Scientist: The target is a SecDF P1 head subdomain-containing protein from Celeribacter: MRSLFPFLFVAVLSGCTPSKPAVSFVAKDTTSLVVYSDQIKSAKLLSPEDQYTNDTHYVISITLDDEAAQEFASFSQDRVGETIDVRVCGATVVSPYLQSAIYGGMFQMTAPDQDEAKRMRSILLGKVECPQH

The starting minibinder is: MDILAEGRALVRRLAPDGDEDRYEIKPSRDGGNYSVAVYRKEDADDPRKALAVISYSANSKRLVIFYVR

This is the structural model for those sequences.
């Protein structure tokens, strides 16, 4: 039953369009984990009172949903003692050294200024497209 | 960048009344990438029980903080 209504039934399949990639983690062996914007439970600019860093003024706190947190737990568990790349819009924004597996699905990244922090937050939440050229 | 200072700052946040002695900071390095893991002292021999990992990437000059649980 796939004859003249493939467009209607393709619309059902097309209704499964994946959300935008938000952040990816890439290992040295090129294995990657892509987290999509609909898997970001929250992305927040921290106030100074909530920051844990000694010197940083602009911190983005990211919480993954449970599924993405479990995927990152598995990804990180296999890669303790390695440096991975964290990428946004295909560009590496930080390359952390993993001293431990990460199970909680919560992490924070610094930004050099408030405008970059706001832009990165908006990209992570899928509110703004990645820049092109 | 003083990654141990970042670890101590996190410990002070976790232990507001001087209970800093209940925590241990384990530094590590891979080339120009530095990290510290923060543990409760009773858990410091088990990397799965770290509370947080703070990493500094020399290439980007950014910190990232992973909360382990």
């Amino acid at each position: 039953m796939r004859s003249l209504f493939p467009f209607l039934f393709v619309a059902v399949l097309s209704g499964c369009t994946p959300s935008k990639p938000a952040v990816s983690f890439v290992a040295k062996d090129t294995t990657s984990l892509v987290v999509y914007s609909d898997q970001i439970k929250s992305a927040k600019l921290l106030s100074p009172e909530d920051q844990y860093t000694n010197d940083t003024h602009y911190v983005i706190s990211i919480t993954l949903d449970d599924e993405a947190a479990q995927e990152f737990a598995s990804f990180s568990q296999d890669r303790v003692g390695e440096t991975i790349d964290v990428r946004v819009c295909g560009a590496t924004v930080v390359s952390p050294y993993l001293q431990s597996a990460i199970y909680g699905g919560m992490f924070q990244m610094t930004a050099p200024d408030q405008d970059e922090a706001k832009r990165m937050r908006s990209i992570l939440l899928g509110k703004v497209e990645c820049p092109q050229h | 960048m003083d990654i141990l200072a970042e670890g101590r700052a996190l410990v002070r946040r976790l232990a507001p009344d001087g209970d800093e002695d209940r925590y241990e900071i384990k530094p590590s390095r891979d080339g120009g990438n530095y990290s510290v893991a923060v543990y409760r002292k009773e858990d410091a021999d088990d990397p799965r029980k770290a509370l947080a990992v703070i990493s500094y990437s020399a290439n980007s000059k950014r910190l990232v903080i992973f909360y382990v649980r």

Colleague: All structures and outcomes here are computational predictions, not measurements.

Scientist: The first trial pairs S60A with F66D. Binder loop residue S60 hydrogen-bonds to the target's V93 backbone, and F66 on strand 4 nestles against target F72, P96, I102 and F107. Might these swaps weaken binding?

Colleague: Yes, predicted binding is far weaker, with no reliable bound arrangement. Burying a charge in that hydrophobic patch is a plausible cause, though the swaps aren't separated.

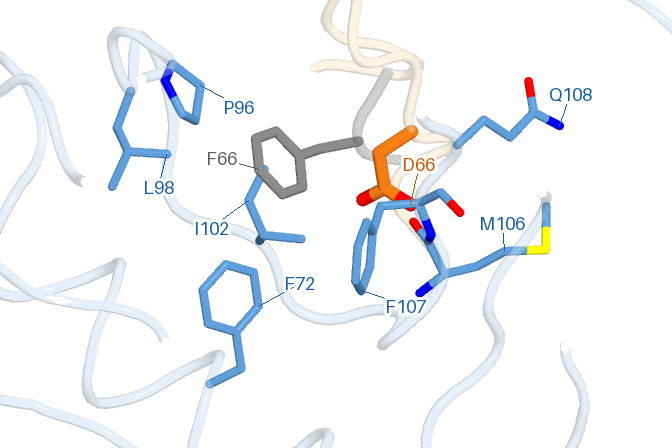
F66D overlaid on the parent's pose, with the old side chain gray, the new one orange, and target residues including F72, P96, I102 and F107 blue. Throughout, dashed lines are the polar contacts of just the one model drawn; the discussion ignores those that don't recur across predictions.

Scientist: R62 on strand 4 forms a salt bridge with target E116, touches V93 and V94, and hydrogen-bonds to the V93 and T110 backbones. Is R62N an improvement?

Colleague: No, a predicted regression. Asparagine still bonds to target V93 and T110 but loses V94 and E116, suggesting that arginine's reach and charge matter.

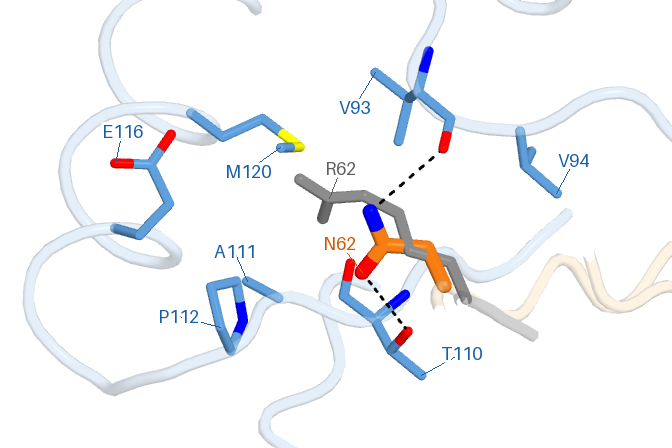
R62N near target V93, V94, T110 and E116.

Scientist: D30 on strand 1 hydrogen-bonds to target T83 and rests on Y97, while N33 on strand 2 grazes T83 and S95. True or false: with D30H and N33Y, the binder no longer binds as well as the parent.

Colleague: True, it is predicted to bind less well. H30 hydrogen-bonds to target Y97 instead of T83, Y33 leans on T83, and binder K26 and S28 lose their contacts. The two rings may fit this edge poorly.

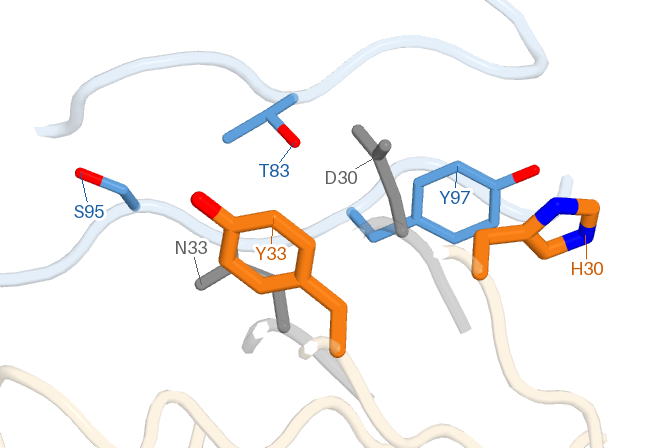
D30H and N33Y beside target T83, S95 and Y97.

Scientist: The binder's terminal R69 only brushes target Y103 and G104. After R69M, how well does it bind?

Colleague: Probably about as well as before, so the parent stays. Methionine is just as peripheral, and the charge seems to contribute little.

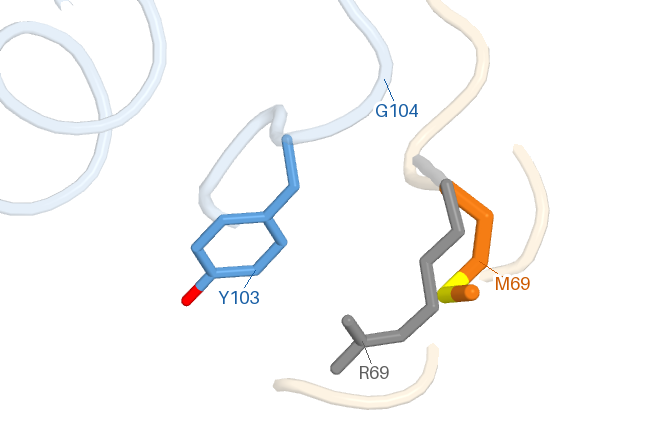
R69M beside target Y103 and G104.

Scientist: Y67 on strand 4 pairs backbones with target M106, lies against M106 and Q108, and hydrogen-bonds to Q108. Suppose Y67R comes with R62A, replacing the arginine that bridges to target E116. What happens?

Colleague: Binding would probably weaken sharply. A62 hardly reaches the target, while R67 keeps target M106 but trades Q108 for Y52. Either loss could contribute.

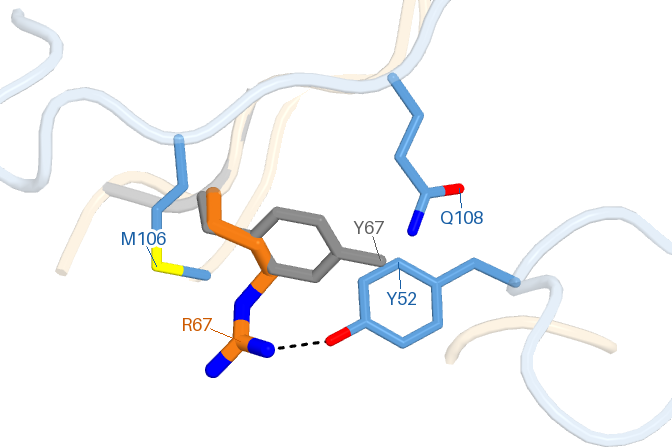
Y67R among target Y52, M106 and Q108.

Scientist: R13 on helix 1 touches target D50 and Y52, and A37 on strand 2 touches Q99. Estimate whether R13M with A37M improves, impairs or maintains binding.

Colleague: It likely maintains it, and neither swap is kept. The methionines retain target Y52 and Q99, and contacts gained elsewhere may offset those lost.

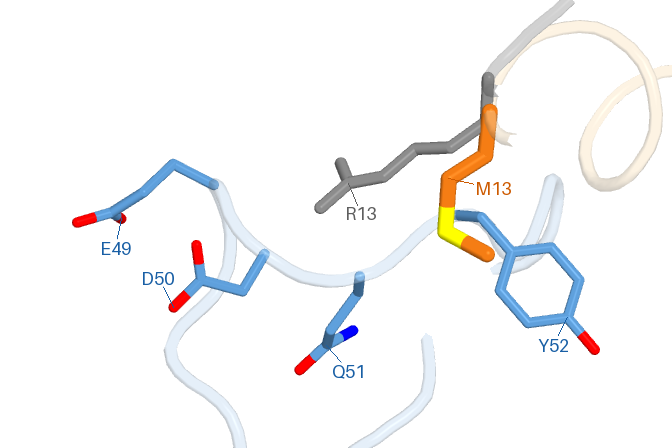
R13M near target D50 and Y52.

Scientist: Could you tell me whether F66R alone, replacing the ring that sits against target F72, P96, I102 and F107, makes a weaker binder?

Colleague: Yes, a much weaker one in the prediction, which finds no convincing docked position. This isolates position 66, and suggests that the patch needs a nonpolar partner.

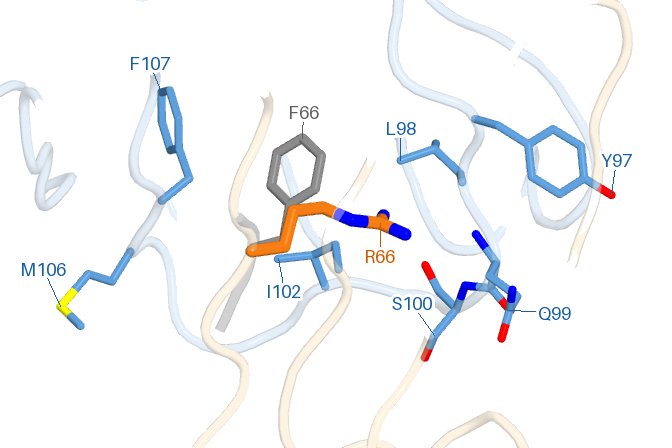
F66R overlaid on the parent's pose, near target L98, I102 and F107.

Scientist: L63 on strand 4 touches target T110 and pairs with its backbone. Does L63R improve binding when combined with Y67F, which removes the hydroxyl beside target Q108?

Colleague: No, the modelled binding worsens. R63 gains a salt bridge to target D55 and the backbone pairing holds, but F67 loses the Q108 hydrogen bond, and binder S28 and D30 lose packing on target Y97. The new salt bridge apparently doesn't cover the costs.

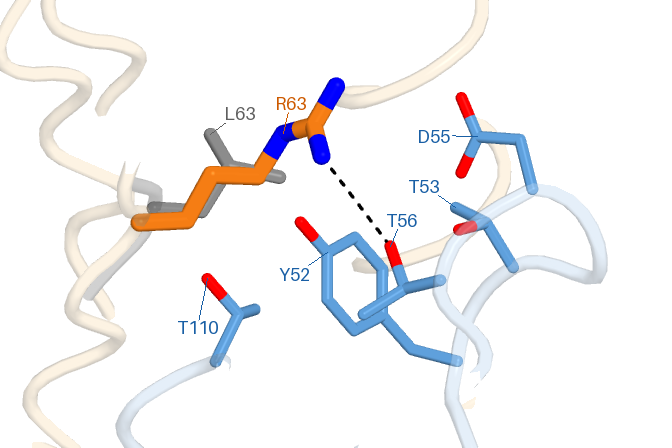
L63R near target D55 and T110.

Scientist: True or false: with R62D, at the binder's salt bridge to target E116, binding falls below the parent's.

Colleague: True, far below, by prediction, and no dependable complex emerges. Aspartate is short and would bring a negative charge toward E116, which may be why it fares worse than neutral asparagine.

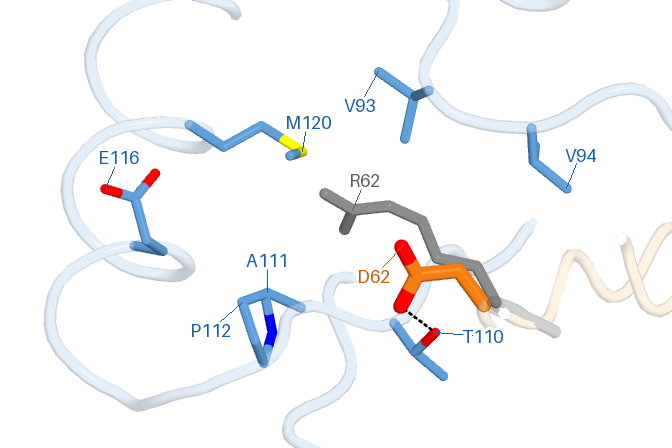
R62D near target V93, T110 and E116.

Scientist: I65 on strand 4 lies against target Q108 and pairs with its backbone, and binder A37 contacts target Q99. How is binding after A37S and I65Q?

Colleague: Probably much poorer. The binder can't be placed with confidence, so contacts offer no explanation. Both swaps add polarity, and losing isoleucine might destabilize the pairing strand.

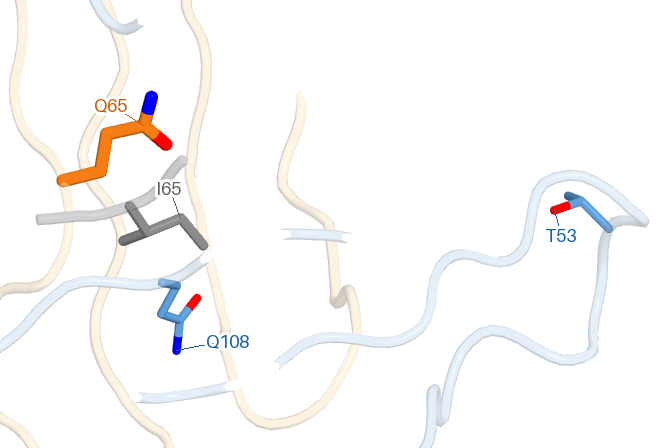
I65Q near target T53 and Q108.

Scientist: S28 on strand 1 rests on target Y97 and Q99. Suppose S28N accompanies Y67F, at the tyrosine bonded to target Q108. What would binding do?

Colleague: Probably change very little, so the starting design remains the parent. N28 keeps both neighbours, and F67 meets target Y52, M106 and Q108. The hydroxyl looks dispensable, which casts suspicion on L63R in the earlier pair.

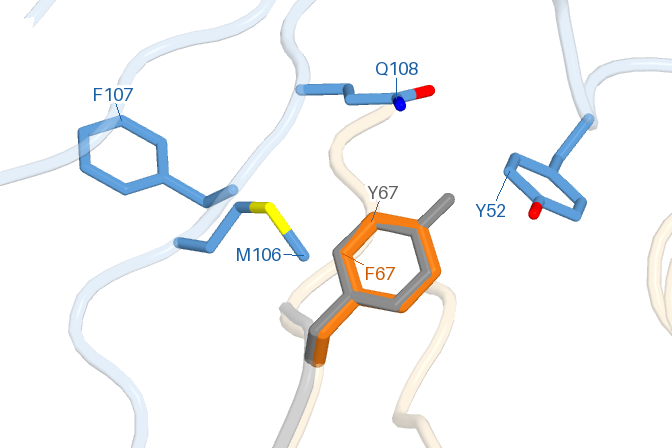
Y67F among target Y52, M106 and Q108.

Scientist: V64 on strand 4 sits against target V94, P96, F107 and M109, while binder N33 skims target T83 and S95. What is your estimate for N33T with V64I?

Colleague: They likely improve binding, and this becomes the parent. T33 hydrogen-bonds to the target's S95 backbone and contacts P96 and Y97. I64 keeps the same four neighbours, perhaps filling the space better while retaining valine's branching. Either swap could be responsible.

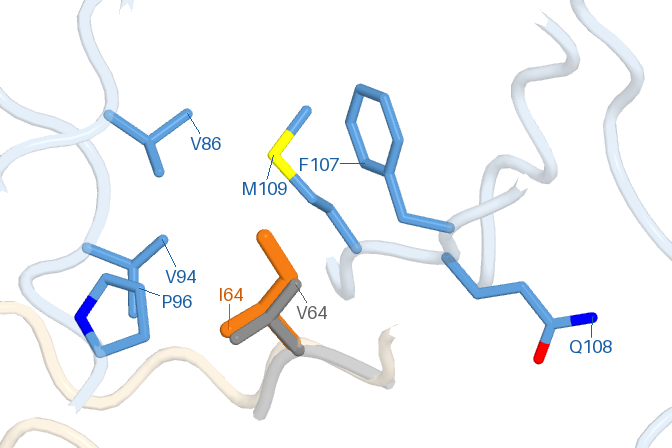
V64I against target V94, P96, F107 and M109.

Scientist: I wonder whether S60T, at the loop serine bonded to the target's V93 backbone, weakens this new parent.

Colleague: It is predicted to be equivalent, and isn't kept. Threonine preserves the hydrogen bond and adds packing against V93, seemingly to little effect.

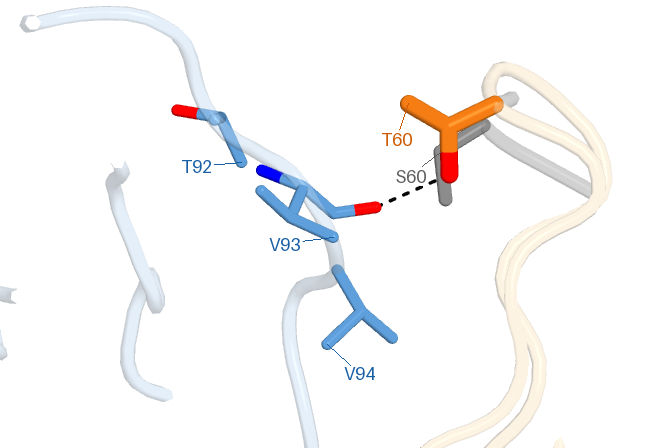
S60T beside target V93 and V94.

Scientist: Is R69S an improvement, at the binder's tail, which now just grazes target G104?

Colleague: No, computed binding is neither better nor worse, so R69 stays. Serine also makes only glancing contact, again suggesting an undemanding position.

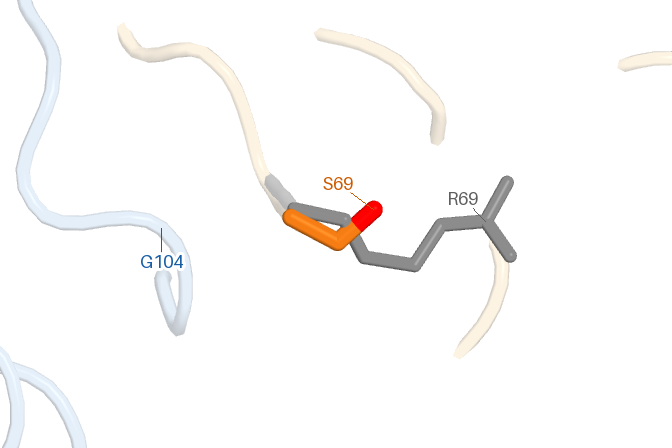
R69S beside target G104.

Scientist: Binder loop residue R48 scarcely reaches target S100 and Y103, and Y67 still engages target M106 and Q108. True or false: R48F with Y67F binds less well than the parent.

Colleague: False; it is predicted to bind better, and both swaps carry forward. F48 settles against target Q77 and A101, while F67 adds Y52 and gives up the Q108 hydrogen bond. Earlier pairs containing Y67F bring no gain, so F48 may be the contributor, but it isn't tested alone.

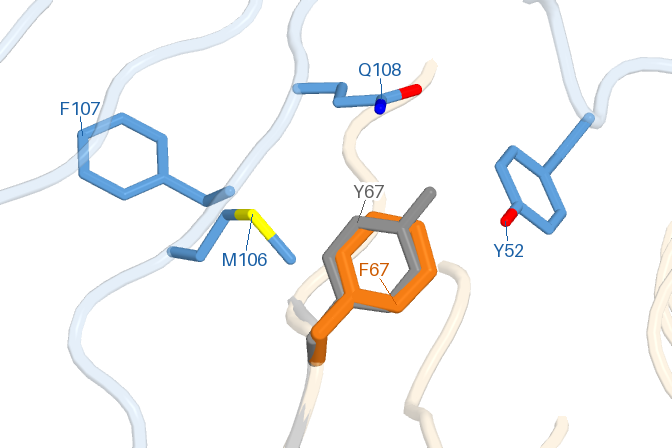
Y67F with target Y52, M106, F107 and Q108.

Scientist: L10 on helix 1 leans on target Y52. After L10M, how well does the binder hold?

Colleague: Probably better than before, making this the parent. M10 still contacts Y52, and binder R12 gains a hydrogen bond to target N54. Flexible methionine may let the helix sit more comfortably against that loop.

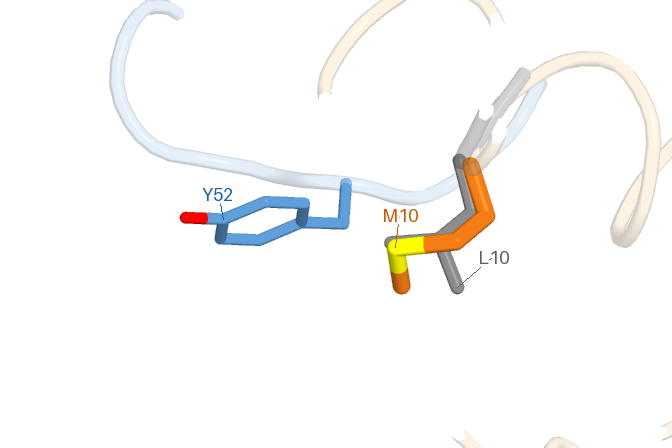
L10M against target Y52.

Scientist: Binder R13 now hydrogen-bonds to the target's Q51 backbone and touches Y52, and I64 contacts target V94, P96, F107 and M109. What would happen with R13Q and I64L?

Colleague: Binding would probably weaken greatly. Q13 keeps arginine's contacts, but L64 loses target P96 and F107 while gaining V86, and binder S35 and V36 lose their hold on target Q99. Leucine's different branching is a plausible cause, though R13Q can't be cleared.

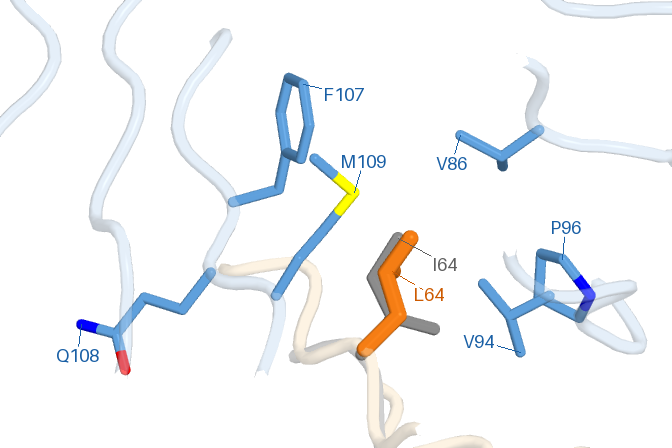
I64L among target V86, V94, P96, F107 and M109.

Scientist: Which design comes out best overall?

Colleague: The one carrying L10M, N33T, R48F, V64I and Y67F, predicted to bind far better than the start, with a confidently modelled interface: MDILAEGRAMVRRLAPDGDEDRYEIKPSRDGGTYSVAVYRKEDADDPFKALAVISYSANSKRLIIFFVR

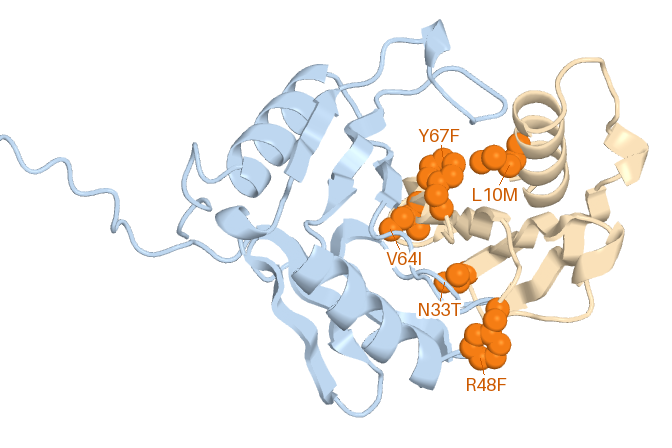
The final complex, with the target pale blue, the binder pale orange, and side chains that differ from the start as orange spheres.

Scientist: So what does this target want from a binder?

Colleague: The predictions favor a strand whose backbone pairs with target M106, Q108 and T110. Along it, they favor arginine at binder position 62 to reach target E116, a beta-branched hydrophobic residue at 64, and phenylalanine at 66 for the patch around target F72 and F107. Position 67 accepts tyrosine or phenylalanine.

Around that strand, the favored design has M10 on target Y52, T33 along target S95 to Y97, and F48 against target Q77 and A101, though the last two are tested only in pairs. Binder position 60 accepts serine or threonine, and 69 is tolerant.

The predictions argue against a charge at 66 and short or acidic residues at 62. Less certainly, since each comes with another swap, they also disfavor arginine at 63, leucine at 64, glutamine at 65, and rings at 30 and 33.